# Fitting a nanobody to the strands and loop of an IPT/TIG protein

A surface made of strands and small side chains poses a problem of fit: a binder must cover the nonpolar groups while finding partners for the polar ones it shields from water. Here the target is an IPT/TIG domain-containing protein from Betaproteobacteria, and the binder is a nanobody. All structures and outcomes below are computed predictions, and none comes from an assay.

Target sequence: MNFLKLRRVVWATLFVCGTAMAAPHASVPSVATVGRPVAVTGGGFNPGALISVRVTGPGDTVSMAAVVVAADGSLTHTLVVAQDGAHRVQLLLADGSAATPELLFQATR

Starting nanobody: EVQLVESGGGLVQAGGSLRLSCVASGIIIGDNIMAWYRQPPGNERDWVATIFSDLTRYADSVKGRFTVSRDNAKNTLYLQMNSLEPEDTATYYCWDMLRQIWGQGTLVTVSS

Modelled complex:
């Protein structure tokens, strides 16, 4: 196991204390309706971790919420968006690093 | 314009305490996820603590010694640092996670 390579990425890592854990993962429906709930769901997170949900939408709009990971390593967060168009969802660890790949959805009226 | 300005750094002996402040302008910190980072001399910037509402999280190296807090009336984020050790020597930065903006930093030097 080669720990040296990963210590240089300030924002990268959910380090590492759990080396063999299932990787964090998340999903969102690829299409959503303006004004109606959209569920962001995920698993494989460290229980009790603070996850920030940063949403970027049309016109450079940005919003943020936080979720505490459930005891089973899962999370659920509900979004409601006000604008039609492309939205990007970042799930961030407490240290500001990305917990999962960026999620994308299109909102329609 | 959004600005974050840290202060309170200085020279302190090991075992001592300091409180750092981060004064925000152009944003309301009470609605935001805020963090402290530090950059030891010659090293990369390391995460220290994060606060959102009543929720706080700390790097293992500072748990039990450091406390992050905020005063919304003063729009100010704090880092209380107790039981300081020479390895705590670093430039300390506050971070606005929503807008991804850094402060300019305040130097803390802990002598043995």
């Amino acid at each position: 196991m080669n720990f040296l390579k990963l210590r240089r990425v300030v924002w990268a890592t959910l380090f590492v204390c759990g080396t063999a854990m299932a990787a964090p993962h998340a999903s969102v429906p690829s299409v959503a309706t303006v004004g109606r709930p959209v569920a962001v769901t995920g698993g494989g997170f460290n229980p009790g971790a603070l996850i920030s949900v940063r949403v970027t939408g049309p016109g450079d709009t940005v919003s943020m919420a936080a979720v505490v990971v459930a005891a089973d390593g899962s999370l659920t967060h509900t979004l409601v968006v006000a604008q039609d168009g492309a939205h990007r969802v970042q799930l961030l660890l407490a240290d500001g690093s990305a917990a999962t790949p960026e999620l994308l959805f299109q909102a329609t009226r | 314009e959004v600005q974050l300005v840290e202060s309170g750094g200085g020279l302190v002996q090991a075992g001592g305490s300091l409180r750092l402040s981060c004064v925000a302008s152009g944003i309301i910190i009470g609605d935001n996820i805020m963090a402290w980072y530090r950059q030891p001399p010659g090293n990369e910037r390391d995460w220290v603590a994060t606060i959102f509402s009543d929720l706080t999280r700390y790097a293992d190296s500072v748990k039990g010694r450091f406390t992050v807090s905020r005063d919304n009336a003063k729009n100010t984020l704090y880092l209380q640092m107790n039981s300081l050790e020479p390895e705590d020597t670093a430039t300390y930065y506050c971070w606005d996670m929503l807008r991804q903006i850094w402060g300019q930093g305040t130097l803390v030097t802990v002598s043995s």

Numbering is sequential along each chain and follows no antibody scheme. At the start, binder Y37, W47 and T50 hydrogen-bond to the backbone of a target loop at A94 and D95, while binder I33, F52, R57, M97 and L98 meet the strands. Each step makes its replacements in the best design so far.

## Step 1: M97->V + L98->Y

Owing to M97->V + L98->Y, the predicted complex weakens greatly. In CDR3, M97 rests on target M64 and L92, while L98 covers target V62 to M64 and hydrogen-bonds through its backbone to target R54. Valine may lack reach, or tyrosine may crowd the strand, but the variant has no reliable placement to inspect. The starting design stays.

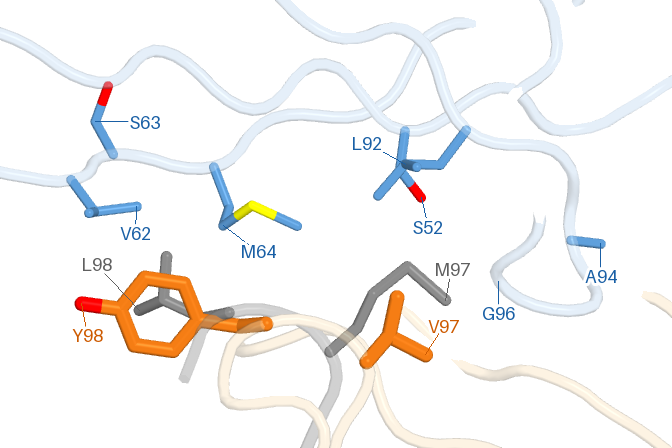
M97->V + L98->Y near target V62, M64 and L92, with old side chains gray, new ones orange and target residues blue. These views use one predicted model apiece and draw its polar contacts as dashes; the text goes by what most predictions agree on, which may be fewer bonds.

## Step 2: I33->L + R57->H

In a word, the prediction for I33->L + R57->H is worse, and by far. I33 in CDR1 touches target S52 and M64. R57 in CDR2 lies against target L50 and A94 and hydrogen-bonds to the backbone of target G48, a span that histidine may be too short to cover. No dependable arrangement emerges, and both replacements are dropped.

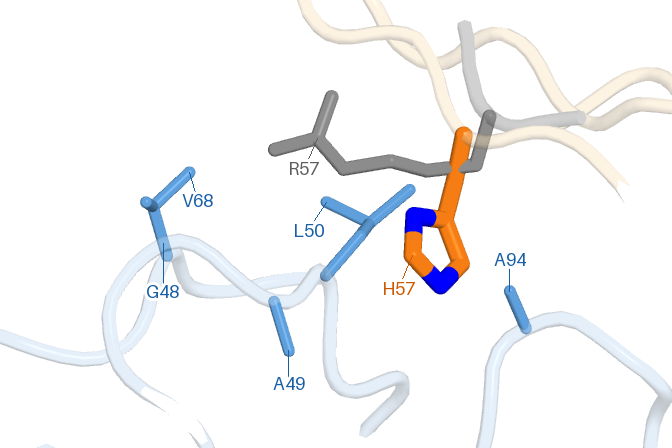
R57->H beside target G48, L50 and A94.

## Step 3: T50->S + F52->D

In the modelled complex, the T50->S + F52->D variant binds far less favorably than the starting design. Both positions lie in CDR2, where T50 contacts target A94 and F52 covers target A66. Serine gives up a methyl group, and aspartate brings charge to a nonpolar patch. Either could explain why this discarded variant finds no definite position.

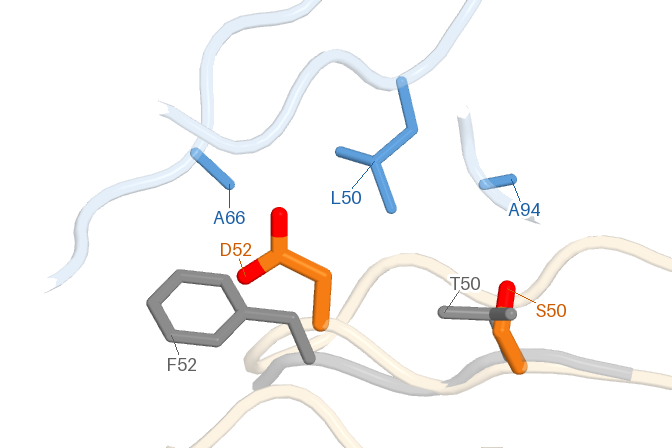
T50->S + F52->D laid onto the earlier complex, near target L50, A66 and A94.

## Step 4: F52->Y + R57->G

With F52->Y + R57->G, the complex is predicted to weaken sharply. Tyrosine adds a hydroxyl to the ring over target A66, and glycine removes the entire side chain that reaches target G48, L50 and A94. That deletion seems the likelier cause, although the geometry is uncertain and the effects cannot be separated. Neither is kept.

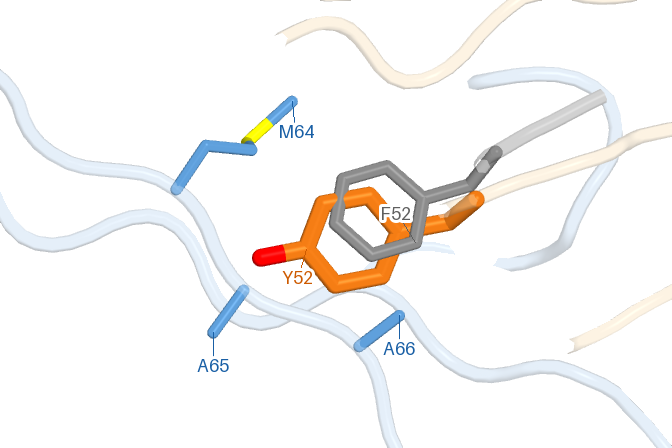
F52->Y beside target M64, A65 and A66.

## Step 5: F52->W + L98->R

The computed verdict on F52->W + L98->R is much worse. Tryptophan enlarges the ring facing target A66, and arginine replaces the leucine on target V62 to M64. Crowding is plausible, as is repulsion from target R54, but no trustworthy structure confirms either. The starting design remains.

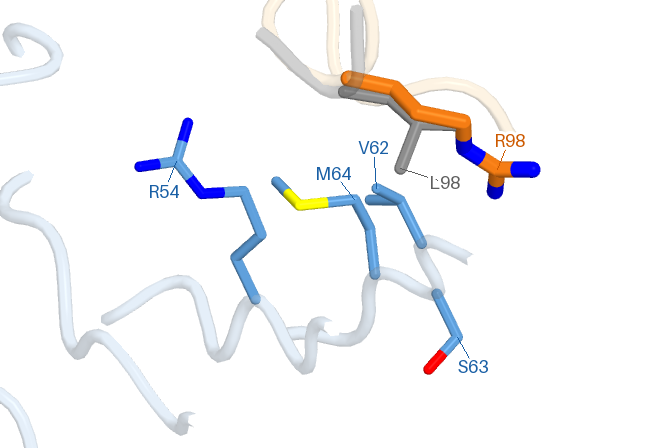
L98->R near target R54, V62 and M64.

## Step 6: T50->F + M97->Y

Modelled with the target, the T50->F + M97->Y variant binds far less favorably and is set aside. Phenylalanine has no hydroxyl to offer the backbone of target A94. A rigid tyrosine may also follow target M64 and L92 less closely than flexible methionine does. Where the variant sits is unresolved.

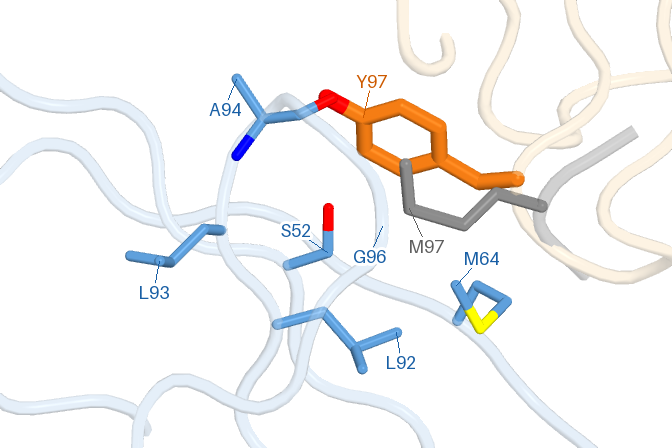
M97->Y among target S52, M64 and L92.

## Step 7: N32->Q + M97->Q

As a result of N32->Q + M97->Q, predicted binding falls steeply. N32 in CDR1 has no lasting target contact, which points tentatively to binder position 97. Glutamine is about as long as methionine but would put a polar amide against target M64 and L92. The variant has no settled orientation and is not retained.

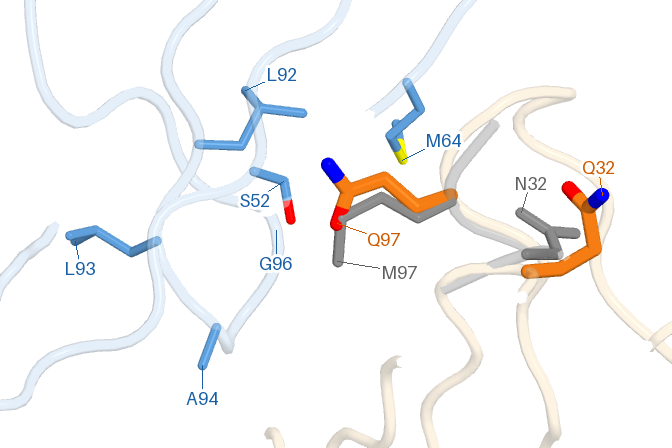
N32->Q + M97->Q superimposed on the earlier complex, near target S52, M64 and L92.

## Step 8: M97->D + L98->W

Summed up briefly, M97->D + L98->W is predicted to be far worse. Aspartate would be costly to strip of water beside target M64 and L92, and tryptophan needs more room than leucine along target V62 to M64. Without a credible arrangement, these remain inferences. The starting design holds.

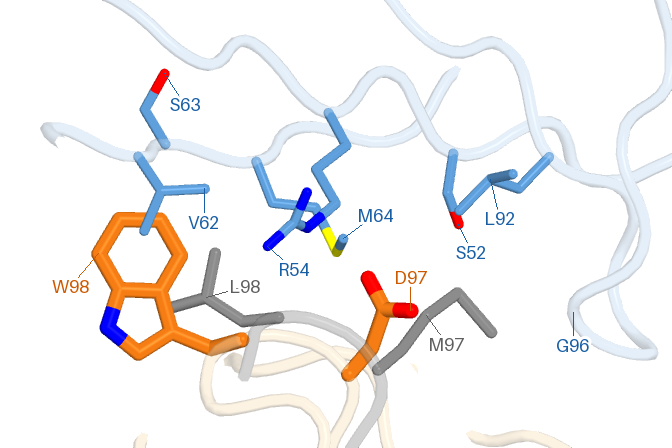
M97->D + L98->W overlaid on the earlier complex, near target R54, V62, M64 and L92.

## Step 9: I33->L + L98->F

In the computed complex, the I33->L + L98->F variant binds far less favorably, so it is rejected. Both original residues touch target M64, and both replacements remain hydrophobic, yet the binder loses its defined position. Shape therefore appears to matter here, whether through the shifted branch, the added ring or both.

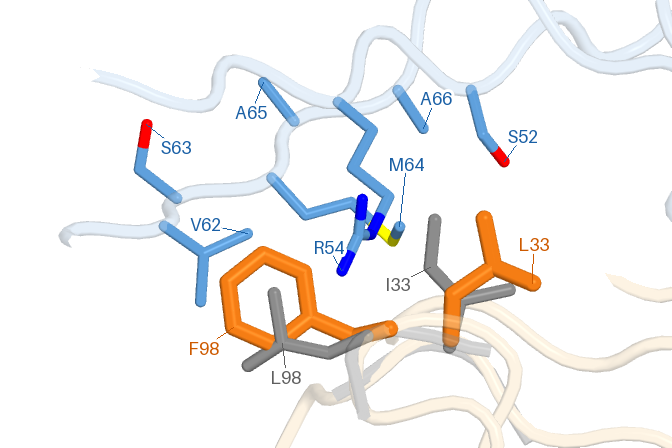
I33->L + L98->F placed on the earlier complex, near target S52, V62 and M64.

## Step 10: I33->V + R99->Y

Owing to I33->V + R99->Y, the predicted complex strengthens greatly. Valine keeps the contact with target M64 but releases target S52, which binder M97 now touches. In CDR3, R99 has no steady partner, whereas Y99 lies against target V62. The gain may come from this added nonpolar contact, from better packing around the smaller valine, or from both. The pair is carried forward.

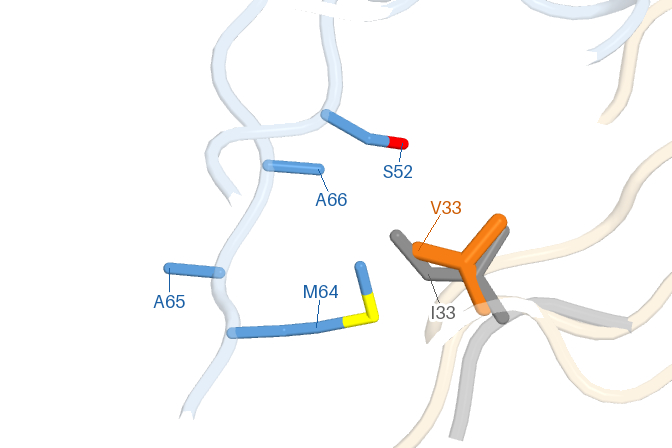
I33->V beside target S52 and M64.

## Step 11: G30->R + Q100->E

In a word, the prediction for G30->R + Q100->E is better. Position 30 in CDR1 has no steady contact before or after. Q100 in CDR3 rests against target R54, while E100 only grazes it. Attraction between opposite charges could help, though the contacts alone do not explain the gain. This becomes the best design so far.

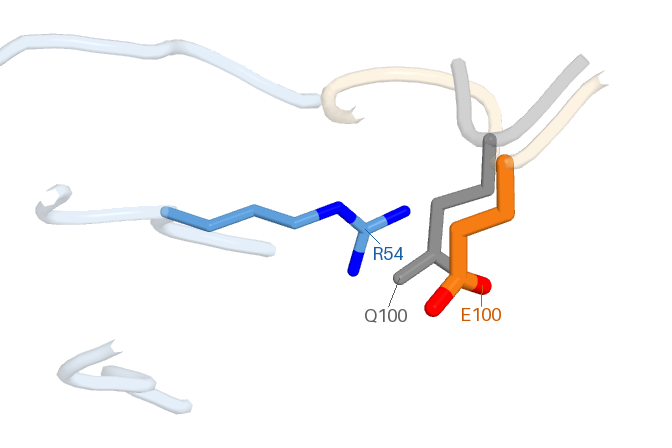
Q100->E beside target R54.

## Step 12: R30->S + N32->H

When modelled, the R30->S + N32->H variant binds about as favorably as the best design so far, which stays in place. Neither residue at binder position 30 engages the target, and histidine loses only a glancing contact with target M64. These CDR1 side chains seem to contribute little.

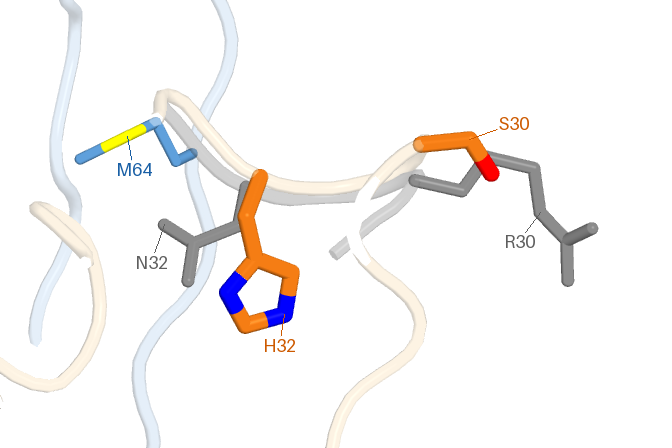
R30->S + N32->H with target M64.

## Step 13: L55->Y + Y99->K

With L55->Y + Y99->K, the computed complex weakens. In CDR2, Y55 meets target L50 and V68 as leucine does, and binder K99 still touches target V62. Unchanged partners leave the loss unexplained, although a charged lysine may cover valine less well than a ring does. Neither replacement is adopted.

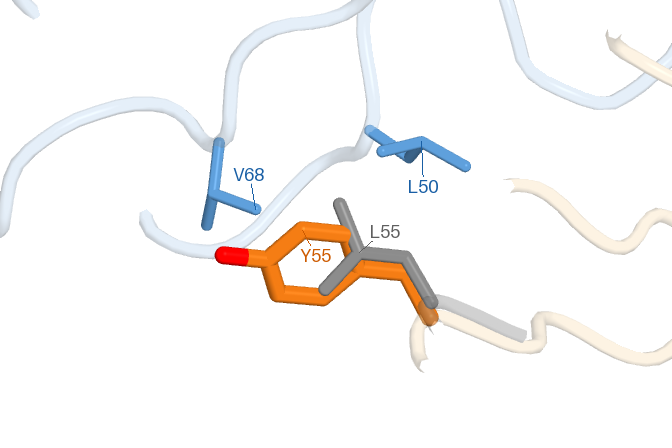
L55->Y beside target L50 and V68.

## Step 14: V33->I + L55->W

The short verdict on V33->I + L55->W is far worse predicted binding. The variant cannot be placed with confidence and is dropped. Isoleucine at binder position 33 fits against target M64 in the starting design, so suspicion falls on tryptophan's bulk at target L50 and V68. Undoing the valine may contribute too.

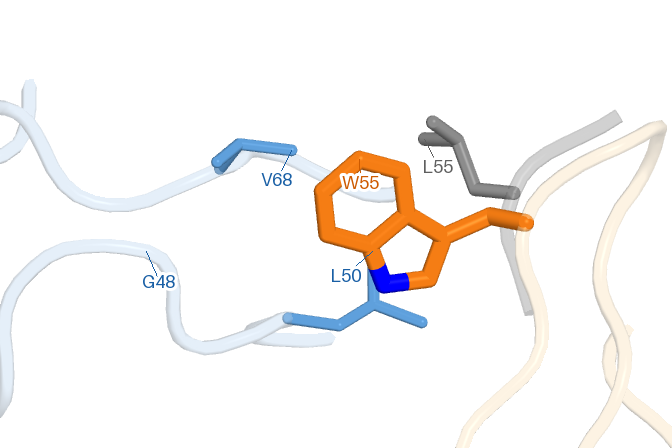
L55->W near target G48, L50 and V68.

## Step 15: F52->K + E100->Y

In the modelled complex, the F52->K + E100->Y variant binds far less favorably than the best design so far. Lysine replaces the ring covering target A65 and A66, and tyrosine removes the negative charge near target R54. Both losses could matter, but no clear binding geometry emerges. The pair is discarded.

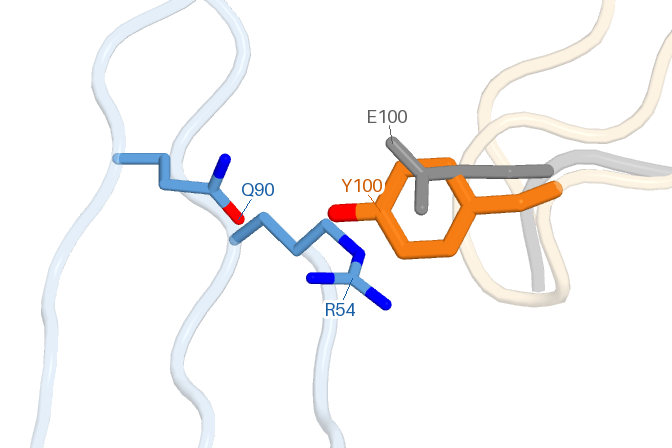
E100->Y laid onto the earlier complex, near target R54 and Q90.

## Step 16: I28->L + L98->S

Owing to I28->L + L98->S, the predicted complex strengthens. Position 28 in CDR1 has no steady contact in either form. Binder S98 still touches target M64, but gives up target V62 and S63 and the backbone hydrogen bond to target R54. Lost contacts do not explain a gain; perhaps a smaller residue lets CDR3 settle more easily. Both replacements are kept.

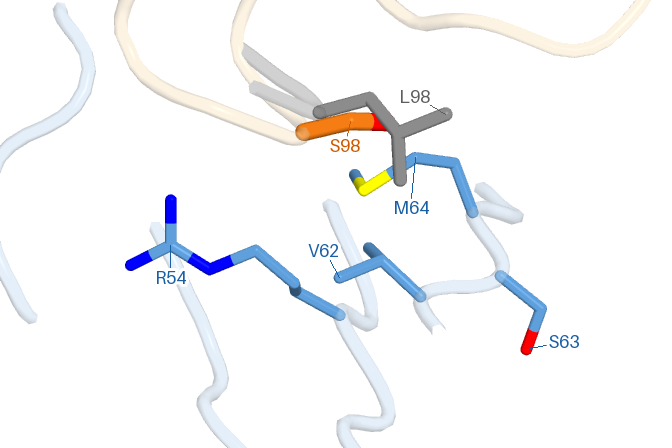
L98->S near target R54, V62, S63 and M64.

## Step 17: D31->N + S98->L

In a word, D31->N + S98->L is computed to be worse. Position 31 in CDR1 brushes target M64 either way. Leucine recovers the contacts with target V62 and S63 and the bond to target R54, yet the variant falls behind and is dropped. This supports serine at binder position 98, although the lost charge at position 31 could also matter.

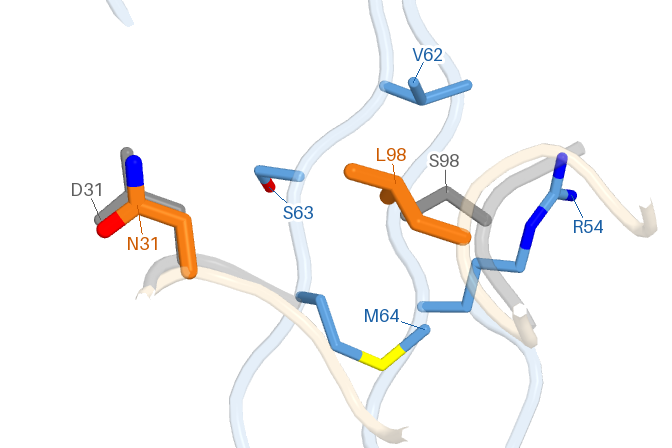
D31->N + S98->L with target R54, V62, S63 and M64.

## Step 18: L55->N + R57->Y

Modelled with the target, the L55->N + R57->Y variant binds far less favorably and is not kept. Y57 preserves arginine's contacts and adds target A49, but N55 leaves target L50 and only skims target V68. The binder shifts, separating its V33, F52 and W95 from target M64, A65 and G96, respectively. Local changes thus appear to cost packing across the interface.

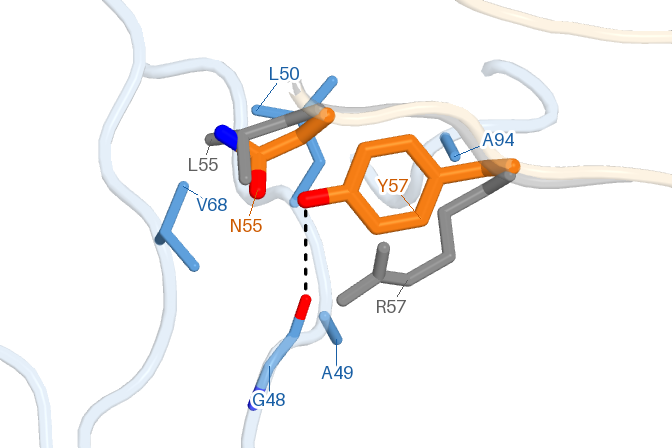
L55->N + R57->Y near target G48, A49, L50, V68 and A94, with the old binder laid onto the new arrangement.

## The resulting design

The best design overall comes from step 16, and its predicted binding is far better than at the start. It carries I28->L + G30->R + I33->V + L98->S + R99->Y + Q100->E.

Final nanobody: EVQLVESGGGLVQAGGSLRLSCVASGILIRDNVMAWYRQPPGNERDWVATIFSDLTRYADSVKGRFTVSRDNAKNTLYLQMNSLEPEDTATYYCWDMSYEIWGQGTLVTVSS

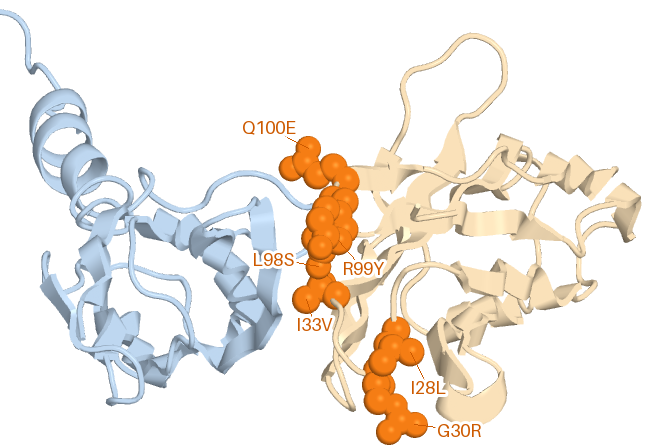
The whole final complex, with the target pale blue, the binder pale orange and side chains that differ from the start as orange spheres.

## What this target wants

The predictions favor closely fitted nonpolar side chains on the strands, together with hydrogen bonds to the target's backbone. Binder V33, F52, M97 and S98 gather around target M64. F52 extends to target A65 and A66, M97 reaches target S52 and L92, L55 covers target L50 and V68, and Y99 covers target V62. The favored combination has small residues at binder positions 33 and 98, aromatic rings at 52 and 99, leucine at 55 and flexible methionine at 97.

For polar contacts, the favored design keeps T50 and the untested framework residues Y37 and W47 bonded to the target loop, and R57 bonded to target G48. In the final model, binder E100 forms a salt bridge with target R54.

The predictions disfavor charge or extra bulk at binder position 52, shorter, polar or aromatic residues at 97, large residues at 98, and rings or an amide at 55. Because every replacement is tested with a partner, these preferences are inferences, but together they suggest that fit matters more here than added contact.